A binder for this site on the bacterial phosphocarrier protein HPr faces a mixed surface: hydrophobic side chains sit beside charged ones, across helices and loops. Covering the greasy parts pays only if the polar groups buried along with them find partners to replace water.

Target sequence: MVSRIIEITNKSGLHVRPAARLSKAAEHCSSKVEIVYEGTVINAKSLLNIVSKAIAKGTEVELRCTGTNEEEDLEYMAEAFQNLE

Starting nanobody: QVQLQESGGGLVQAGGSLRLSCKASGIGVSDLDITWYRQAPGKERELVALILDDGSAKTVDSVKGRFTISRDNVQNTVYLEMNNLKPEDTAVYYCNAEKDYSTPRYWGQGTQVTVSS

Computed backbone of the complex, before any changes:
Amino acid sequence: MVSRIIEITNKSGLHVRPAARLSKAAEHCSSKVEIVYEGTVINAKSLLNIVSKAIAKGTEVELRCTGTNEEEDLEYMAEAFQNLE
Amino acid sequence: QVQLQESGGGLVQAGGSLRLSCKASGIGVSDLDITWYRQAPGKERELVALILDDGSAKTVDSVKGRFTISRDNVQNTVYLEMNNLKPEDTAVYYCNAEKDYSTPRYWGQGTQVTVSS
Repeated sequence: MVSRIIEITNKSGLHVRPAARLSKAAEHCSSKVEIVYEGTVINAKSLLNIVSKAIAKGTEVELRCTGTNEEEDLEYMAEAFQNLE
Repeated sequence: QVQLQESGGGLVQAGGSLRLSCKASGIGVSDLDITWYRQAPGKERELVALILDDGSAKTVDSVKGRFTISRDNVQNTVYLEMNNLKPEDTAVYYCNAEKDYSTPRYWGQGTQVTVSS
């Protein structure tokens, strides 16, 4: 398992469209991809789980990847977070 | 001006079915991400289902297999088909729309669904 702290910097936070982009990116990963927020573990492949937490701009979350390609998937997902609008 | 109008609620016995409608005006539903929420008395509003502008549809696990969300671009309406209804499905149902990353969110006024035993 590898992880990184990510600050949410996009205007709308992890609302419907940013959440959809993250979940689509996570679905391309072979790793288990999790977002940890306030002690809650969120399945990043689940659009509904991401949206339901209403994670706002300025929040720090922990991105976790677990699997054979976990390091590559962590970088891929970190880039996806950077490219949110 | 974008407006949403929910309809199709009512009183139904357990095991019954209803179809809710969320009719949009001022914009085409094909340009919107539509989310259905519900709120039971004394509870927080909870997400039930969504359909994205590309047609991708998702429902929460508690209603999976019972609820289906769909879109009719000709009627400019999003539907929530609810089957095998249970008393715990009793709530006011709201549709919510979002156009893009920076859009204001639009809410309807809600439609009451009551499921009796």

All structures and binding outcomes here are computed rather than measured. Numbering runs sequentially along each chain, without an antibody scheme. Each mutant is made from the working design, the best so far.

## Mutant 1: L50N, L52T

According to the prediction, the L50N/L52T mutant binds worse than the starting design. Two CDR2 leucines become polar, but neither nanobody can be placed reliably on HPr, so contacts cannot explain the loss.

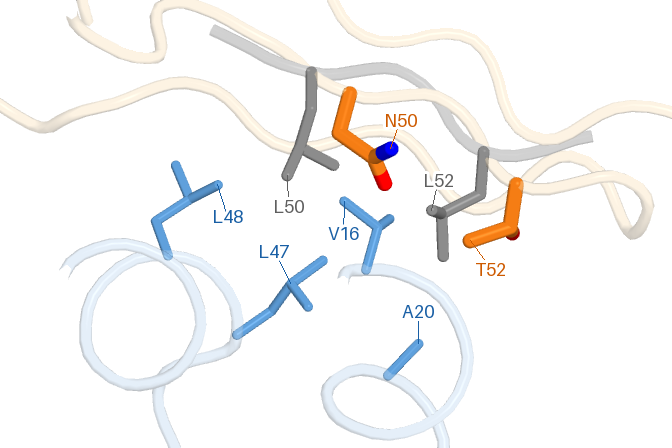
L50N and L52T with target Val16, Ala20, Leu47 and Leu48; old side chains are gray, new ones orange and target residues blue. Throughout, dashed lines are the polar contacts of just the one model drawn; the discussion ignores those that don't recur across predictions.

## Mutant 2: T35W, K58I, Y101H

Scored against the target, T35W/K58I/Y101H shows a predicted loss in affinity. CDR1 gains bulk, CDR2 loses a charge and CDR3 swaps rings, with no clear binding mode emerging.

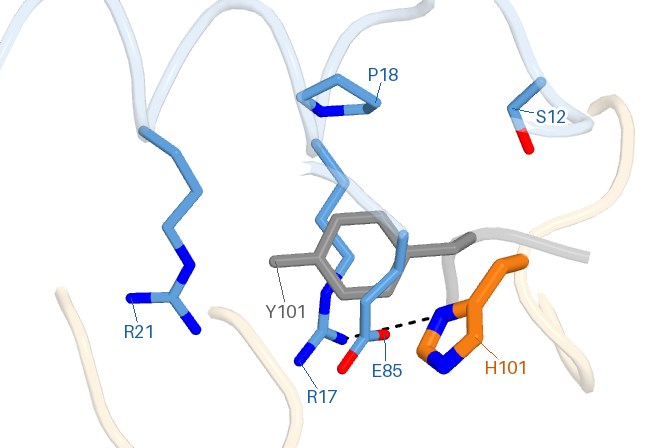
Y101H with target Arg17, Pro18 and Arg21.

## Mutant 3: D33V, E98L

The modelled effect of D33V/E98L is to weaken binding. Acidic residues in CDR1 and CDR3 turn hydrophobic, and the placement stays uncertain.

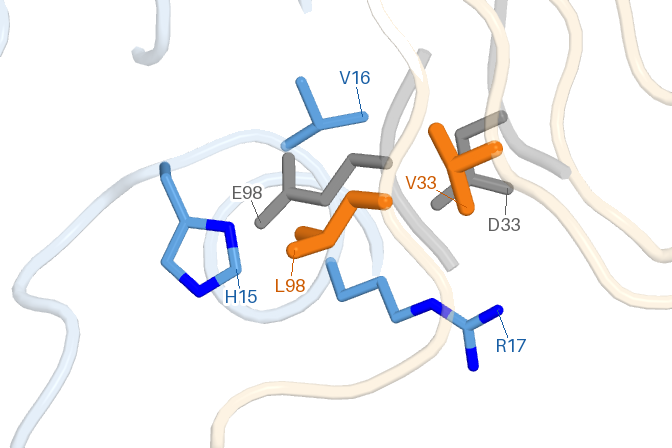
D33V and E98L with target His15, Val16 and Arg17.

## Mutant 4: L32Y, E98W

Once L32Y and E98W are introduced, the nanobody becomes a weaker predicted binder. Large aromatic rings in CDR1 and CDR3 yield no dependable contacts to interpret.

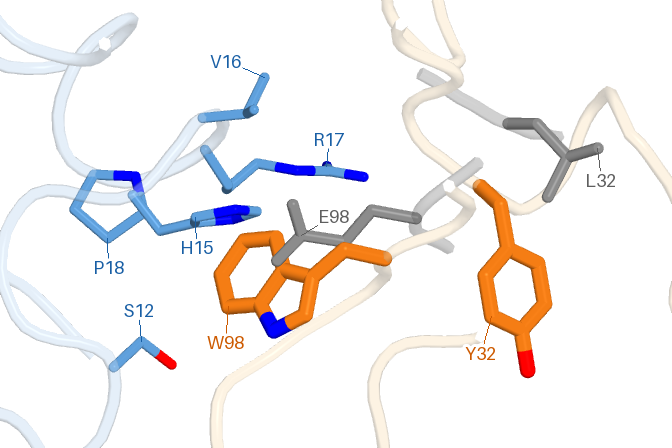
E98W and L32Y with target His15, Val16 and Arg17.

## Mutant 5: D53E, E98Y

The prediction has D53E/E98Y binding worse than the working design, still the starting sequence. A longer CDR2 acid and a CDR3 tyrosine leave the complex unresolved.

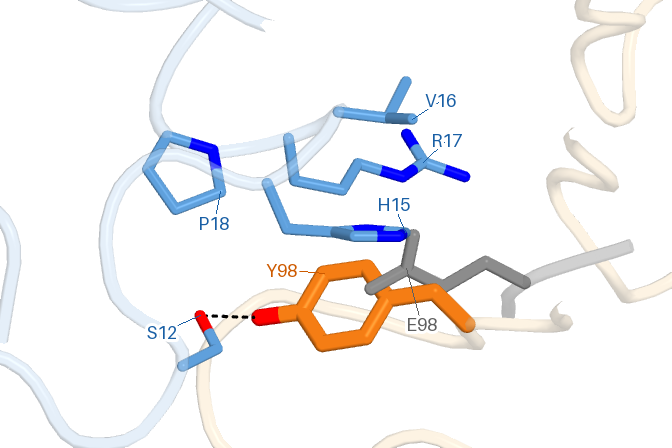
E98Y with target Ser12, His15 and Val16.

## Mutant 6: D100G, Y101F

D100G/Y101F shows a computed gain in affinity, and both CDR3 mutations are carried forward. The nanobody now has a defined placement: its Phe101 rests against target Arg17, Pro18, Arg21 and Glu85, while its Gly100 grazes target Arg17.

A phenyl ring plausibly suits proline and the hydrocarbon stems of charged side chains, and glycine may let the loop bend into place. Neither mutation can be credited alone.

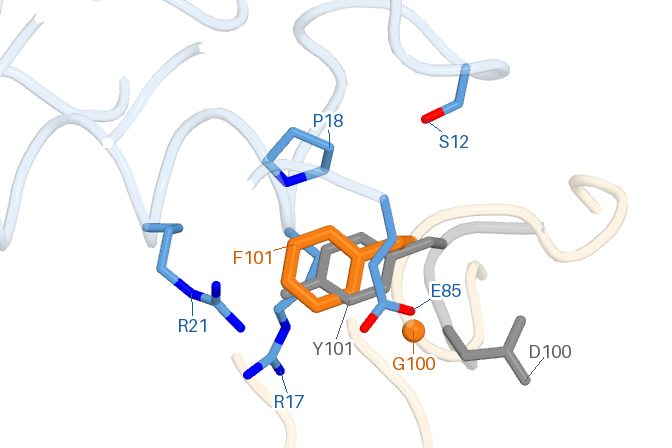
Y101F and D100G with target Arg17, Pro18, Arg21 and Glu85.

## Mutant 7: L32Y, K58D

L32Y and K58D together are predicted to weaken binding greatly. In the working design, CDR1 Leu32 makes no steady contact, while CDR2 Lys58 lies against target Leu47 and Leu48. The mutant has no reliable placement, leaving the cause open.

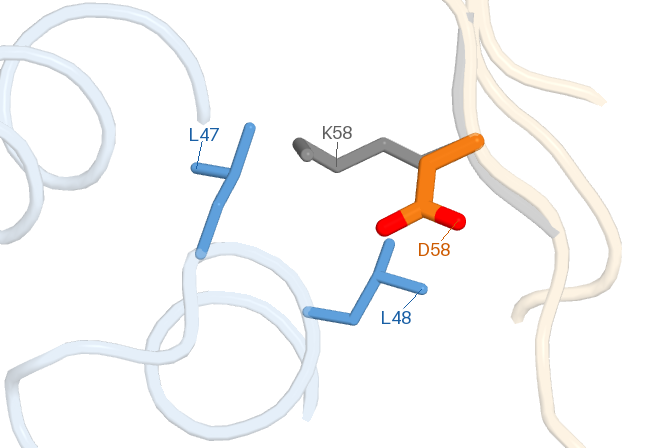
K58D laid onto the working design's pose, with target Leu47 and Leu48.

## Mutant 8: D33S, K58R

With D33S and K58R, the nanobody becomes a far weaker binder in the model. Its Asp33 had packed against target Val16 and formed a salt bridge with target Arg17. Serine removes that charge, while arginine enlarges position 58 beside the target leucines. Either could explain why the placement becomes uncertain.

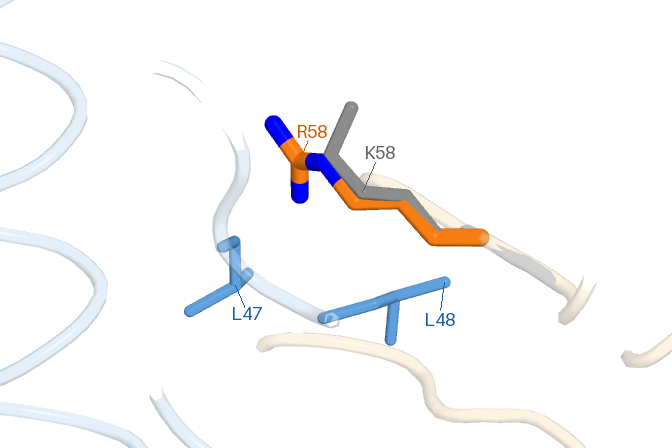
K58R laid onto the working design's pose, with target Leu47 and Leu48.

## Mutant 9: L50N, F101D

According to the prediction, L50N/F101D binds worse than the working design. Binder Leu50 had covered target Leu47 and Leu48, and binder Phe101 the patch around target Pro18. Small polar replacements probably sacrifice packing at both places, though the new contacts cannot be trusted.

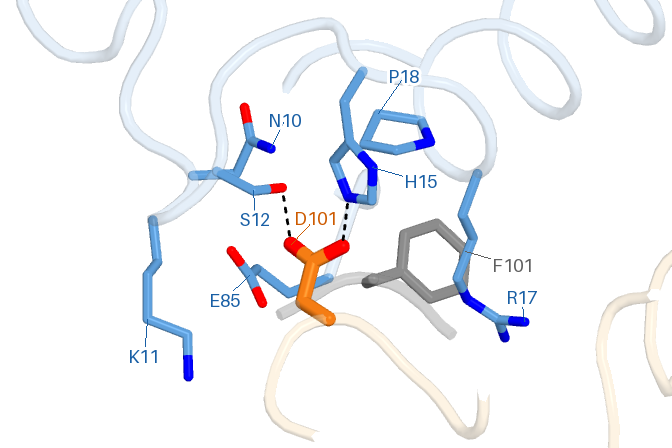
F101D with target Ser12, Arg17, Pro18 and Glu85.

## Mutant 10: T35R, L50Q, D53S

T35R/L50Q/D53S shows a large computed loss in affinity and no settled placement. Arginine replaces a small threonine that brushed target Val16, glutamine makes the contact with the target leucines polar, and serine cannot keep binder Asp53's salt bridge to target Arg17. Any of these might be costly.

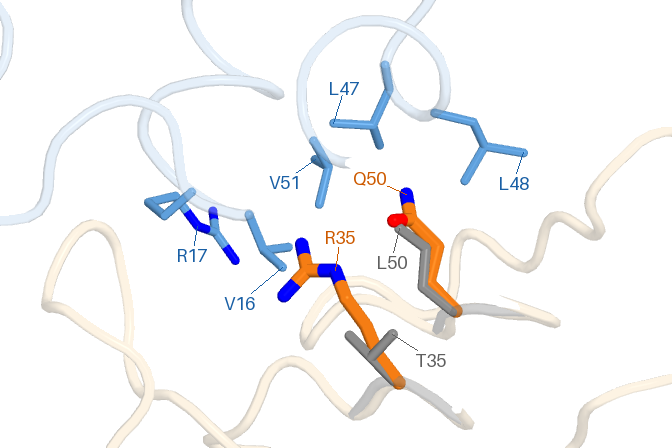
L50Q and T35R laid onto the working design's pose, with target Val16, Leu47, Leu48 and Val51.

## Mutant 11: D33W, L52F, R105Q

The expected effect of D33W/L52F/R105Q is to weaken binding sharply. Tryptophan removes a salt-bridge partner of target Arg17. Phenylalanine enlarges a residue that skimmed target Val16, Ala20 and Leu47, and glutamine replaces a CDR3 arginine hydrogen-bonded to target His15. The resulting complex is too uncertain to apportion blame.

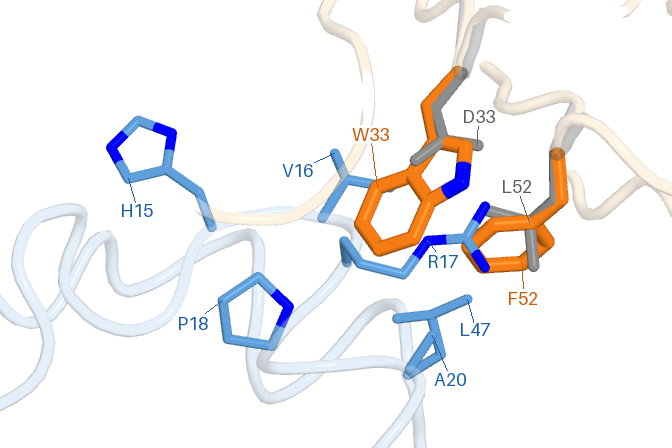
D33W and L52F laid onto the working design's pose, with target Val16, Arg17, Ala20 and Leu47.

## Mutant 12: E98G, S102N, R105P

Once E98G, S102N and R105P enter CDR3, the nanobody becomes a far tighter predicted binder, and all three are kept. Its Glu98 and Arg105 had both hydrogen-bonded to target His15. Gly98 now only grazes that histidine, while Pro105 packs against it and target Ser12. Where binder Ser102 merely brushed Ser12, Asn102 bonds to that residue through its own backbone, and also to the backbone of target Lys11.

Elsewhere, framework Tyr37 gains a hydrogen bond to the backbone of target Val51, framework Glu44 forms a salt bridge with target Lys53, and binder Leu52 settles against target Val16. These scattered gains suggest that a reshaped CDR3 seats the whole nanobody better.

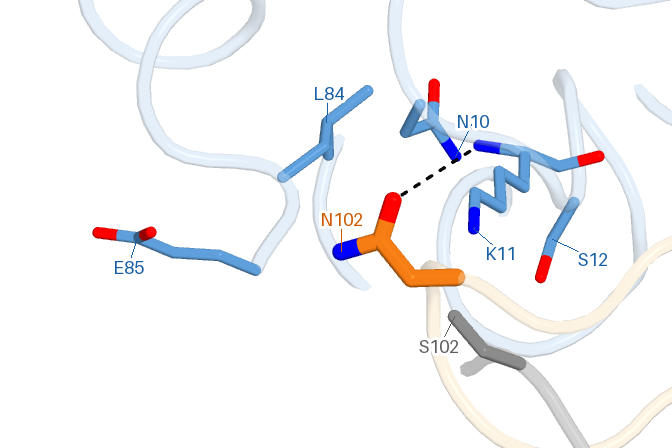
S102N with target Asn10, Lys11 and Ser12.

## Mutant 13: K58D, K99V

The model has K58D/K99V binding far worse than the new working design. Binder Asp58, shorter than lysine, keeps target Leu48 but loses target Leu47. In CDR3, Val99 gives up a faint contact with target Ser12. Such small changes do not readily explain so large a drop.

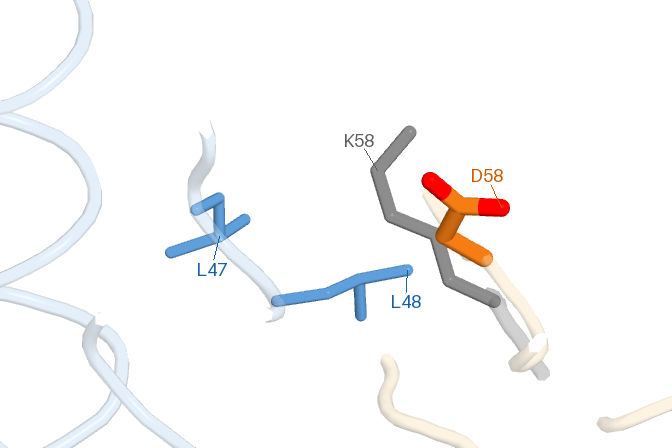
K58D with target Leu47 and Leu48.

## Mutant 14: N96D, N102M

N96D/N102M brings a large predicted loss in affinity, and the placement becomes unreliable. Binder Asn96 had hydrogen-bonded to target His15, and Asn102 to target Lys11 and Ser12. Neither new side chain can donate a hydrogen bond as an amide does, which may undo the CDR3 network.

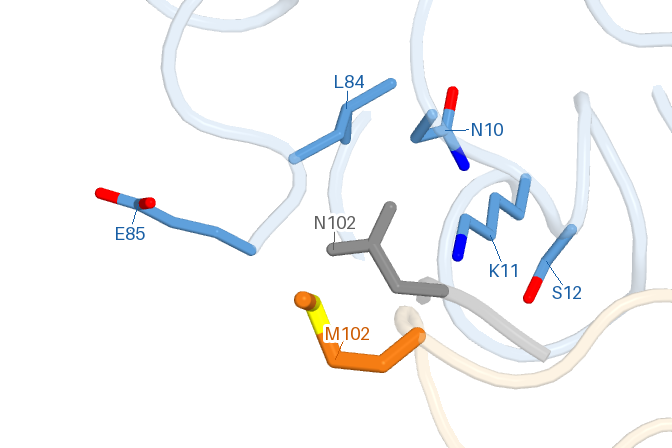
N102M laid onto the working design's pose, with target Asn10, Lys11 and Ser12.

## Mutant 15: L32Y, K99V

L32Y/K99V leaves modelled binding about as it is, and is not kept. Binder position 32 still has no steady contact, and position 99 grazes target Ser12 with either side chain. This tolerance casts suspicion on K58D, which accompanied each mutation earlier.

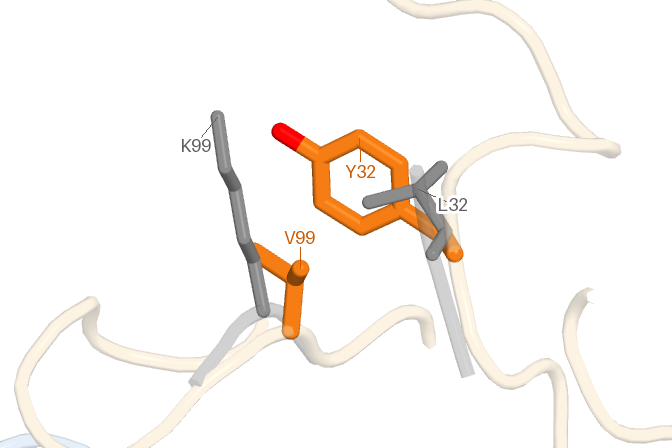
K99V and L32Y, with no target residue close enough to draw.

## Mutant 16: L52E, K58D

With L52E and K58D in CDR2, the nanobody becomes a tighter predicted binder, and both join the working design. Its Glu52 packs against target Val16 as leucine did, and its Asp58 again keeps only Leu48 of the two target leucines.

These contacts do not explain the gain. Added negative charge might suit the basic surface around target Arg17, but no new salt bridge appears. The effect of K58D seems to depend on its companions.

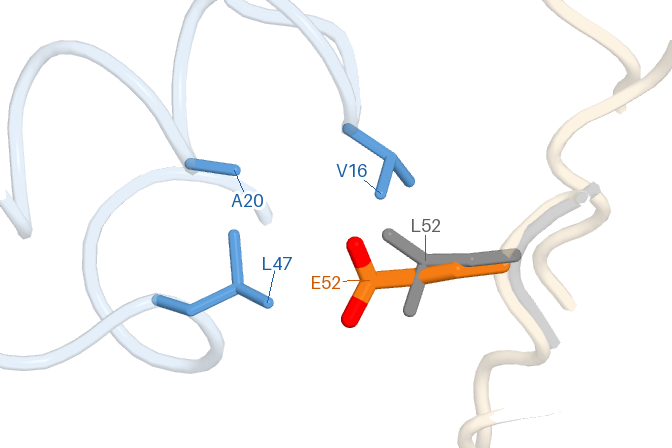
L52E with target Val16, Ala20 and Leu47.

## Mutant 17: T35R, G98L, F101Y

According to the prediction, T35R/G98L/F101Y binds far worse than the working design. Binder Thr35 and Gly98 had lightly touched target His15, so larger residues may crowd it. Tyrosine adds a hydroxyl to a ring nestled among target Arg17, Pro18, Arg21, Leu84 and Glu85. Without a trustworthy placement, these remain possible causes only.

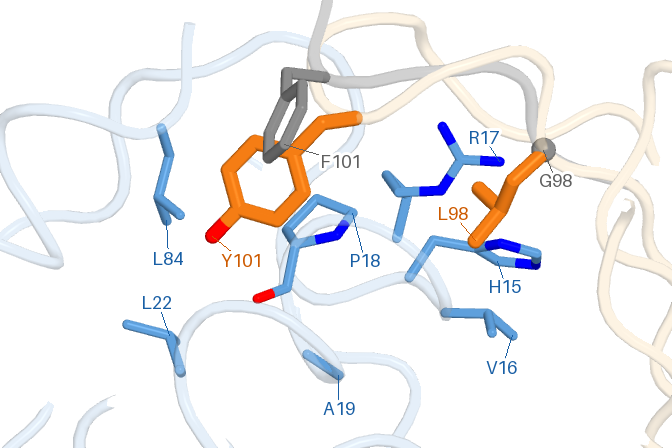
F101Y and G98L laid onto the working design's pose, with target His15, Arg17, Pro18 and Leu84.

## The resulting design

Mutant 16 is the best overall, with a confidently modelled interface and far better predicted binding than the start. It carries L52E, K58D, E98G, D100G, Y101F, S102N and R105P.

Final sequence: QVQLQESGGGLVQAGGSLRLSCKASGIGVSDLDITWYRQAPGKERELVALIEDDGSADTVDSVKGRFTISRDNVQNTVYLEMNNLKPEDTAVYYCNAGKGFNTPPYWGQGTQVTVSS

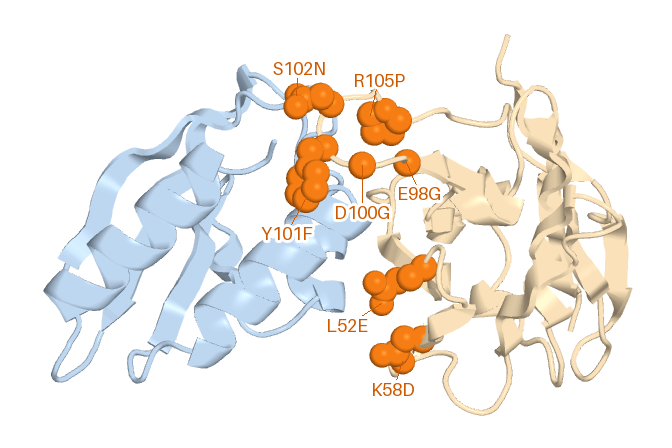
The final complex, with the target pale blue, the binder pale orange and side chains that differ from the start as orange spheres.

## What HPr wants from a binder

The predictions favor a CDR3 that combines packing with backbone hydrogen bonds. Binder Phe101 supplies a plain aromatic ring for the patch around target Pro18, and binder residues 100 to 103 bond to the target's Asn10–Ser12 loop. Amides at binder positions 96 and 102, glycines at 98 and 100, and prolines at 104 and 105 complete the fit to that loop and target His15.

Elsewhere, they favor binder acids at 33 and 53 for target Arg17, and at 44 for target Lys53. Hydrophobic binder Leu50 and framework Leu47 cover the region around target Leu48, while binder Tyr37 bonds to the backbone of target Val51. Binder Glu52 and Asp58 are supported only as a pair.

They disfavor polar replacements for binder Leu50 or Phe101, loss of the acids facing target Arg17, and bulk at binder positions 35 or 98. Every mutant combines mutations, so each of these preferences remains an inference.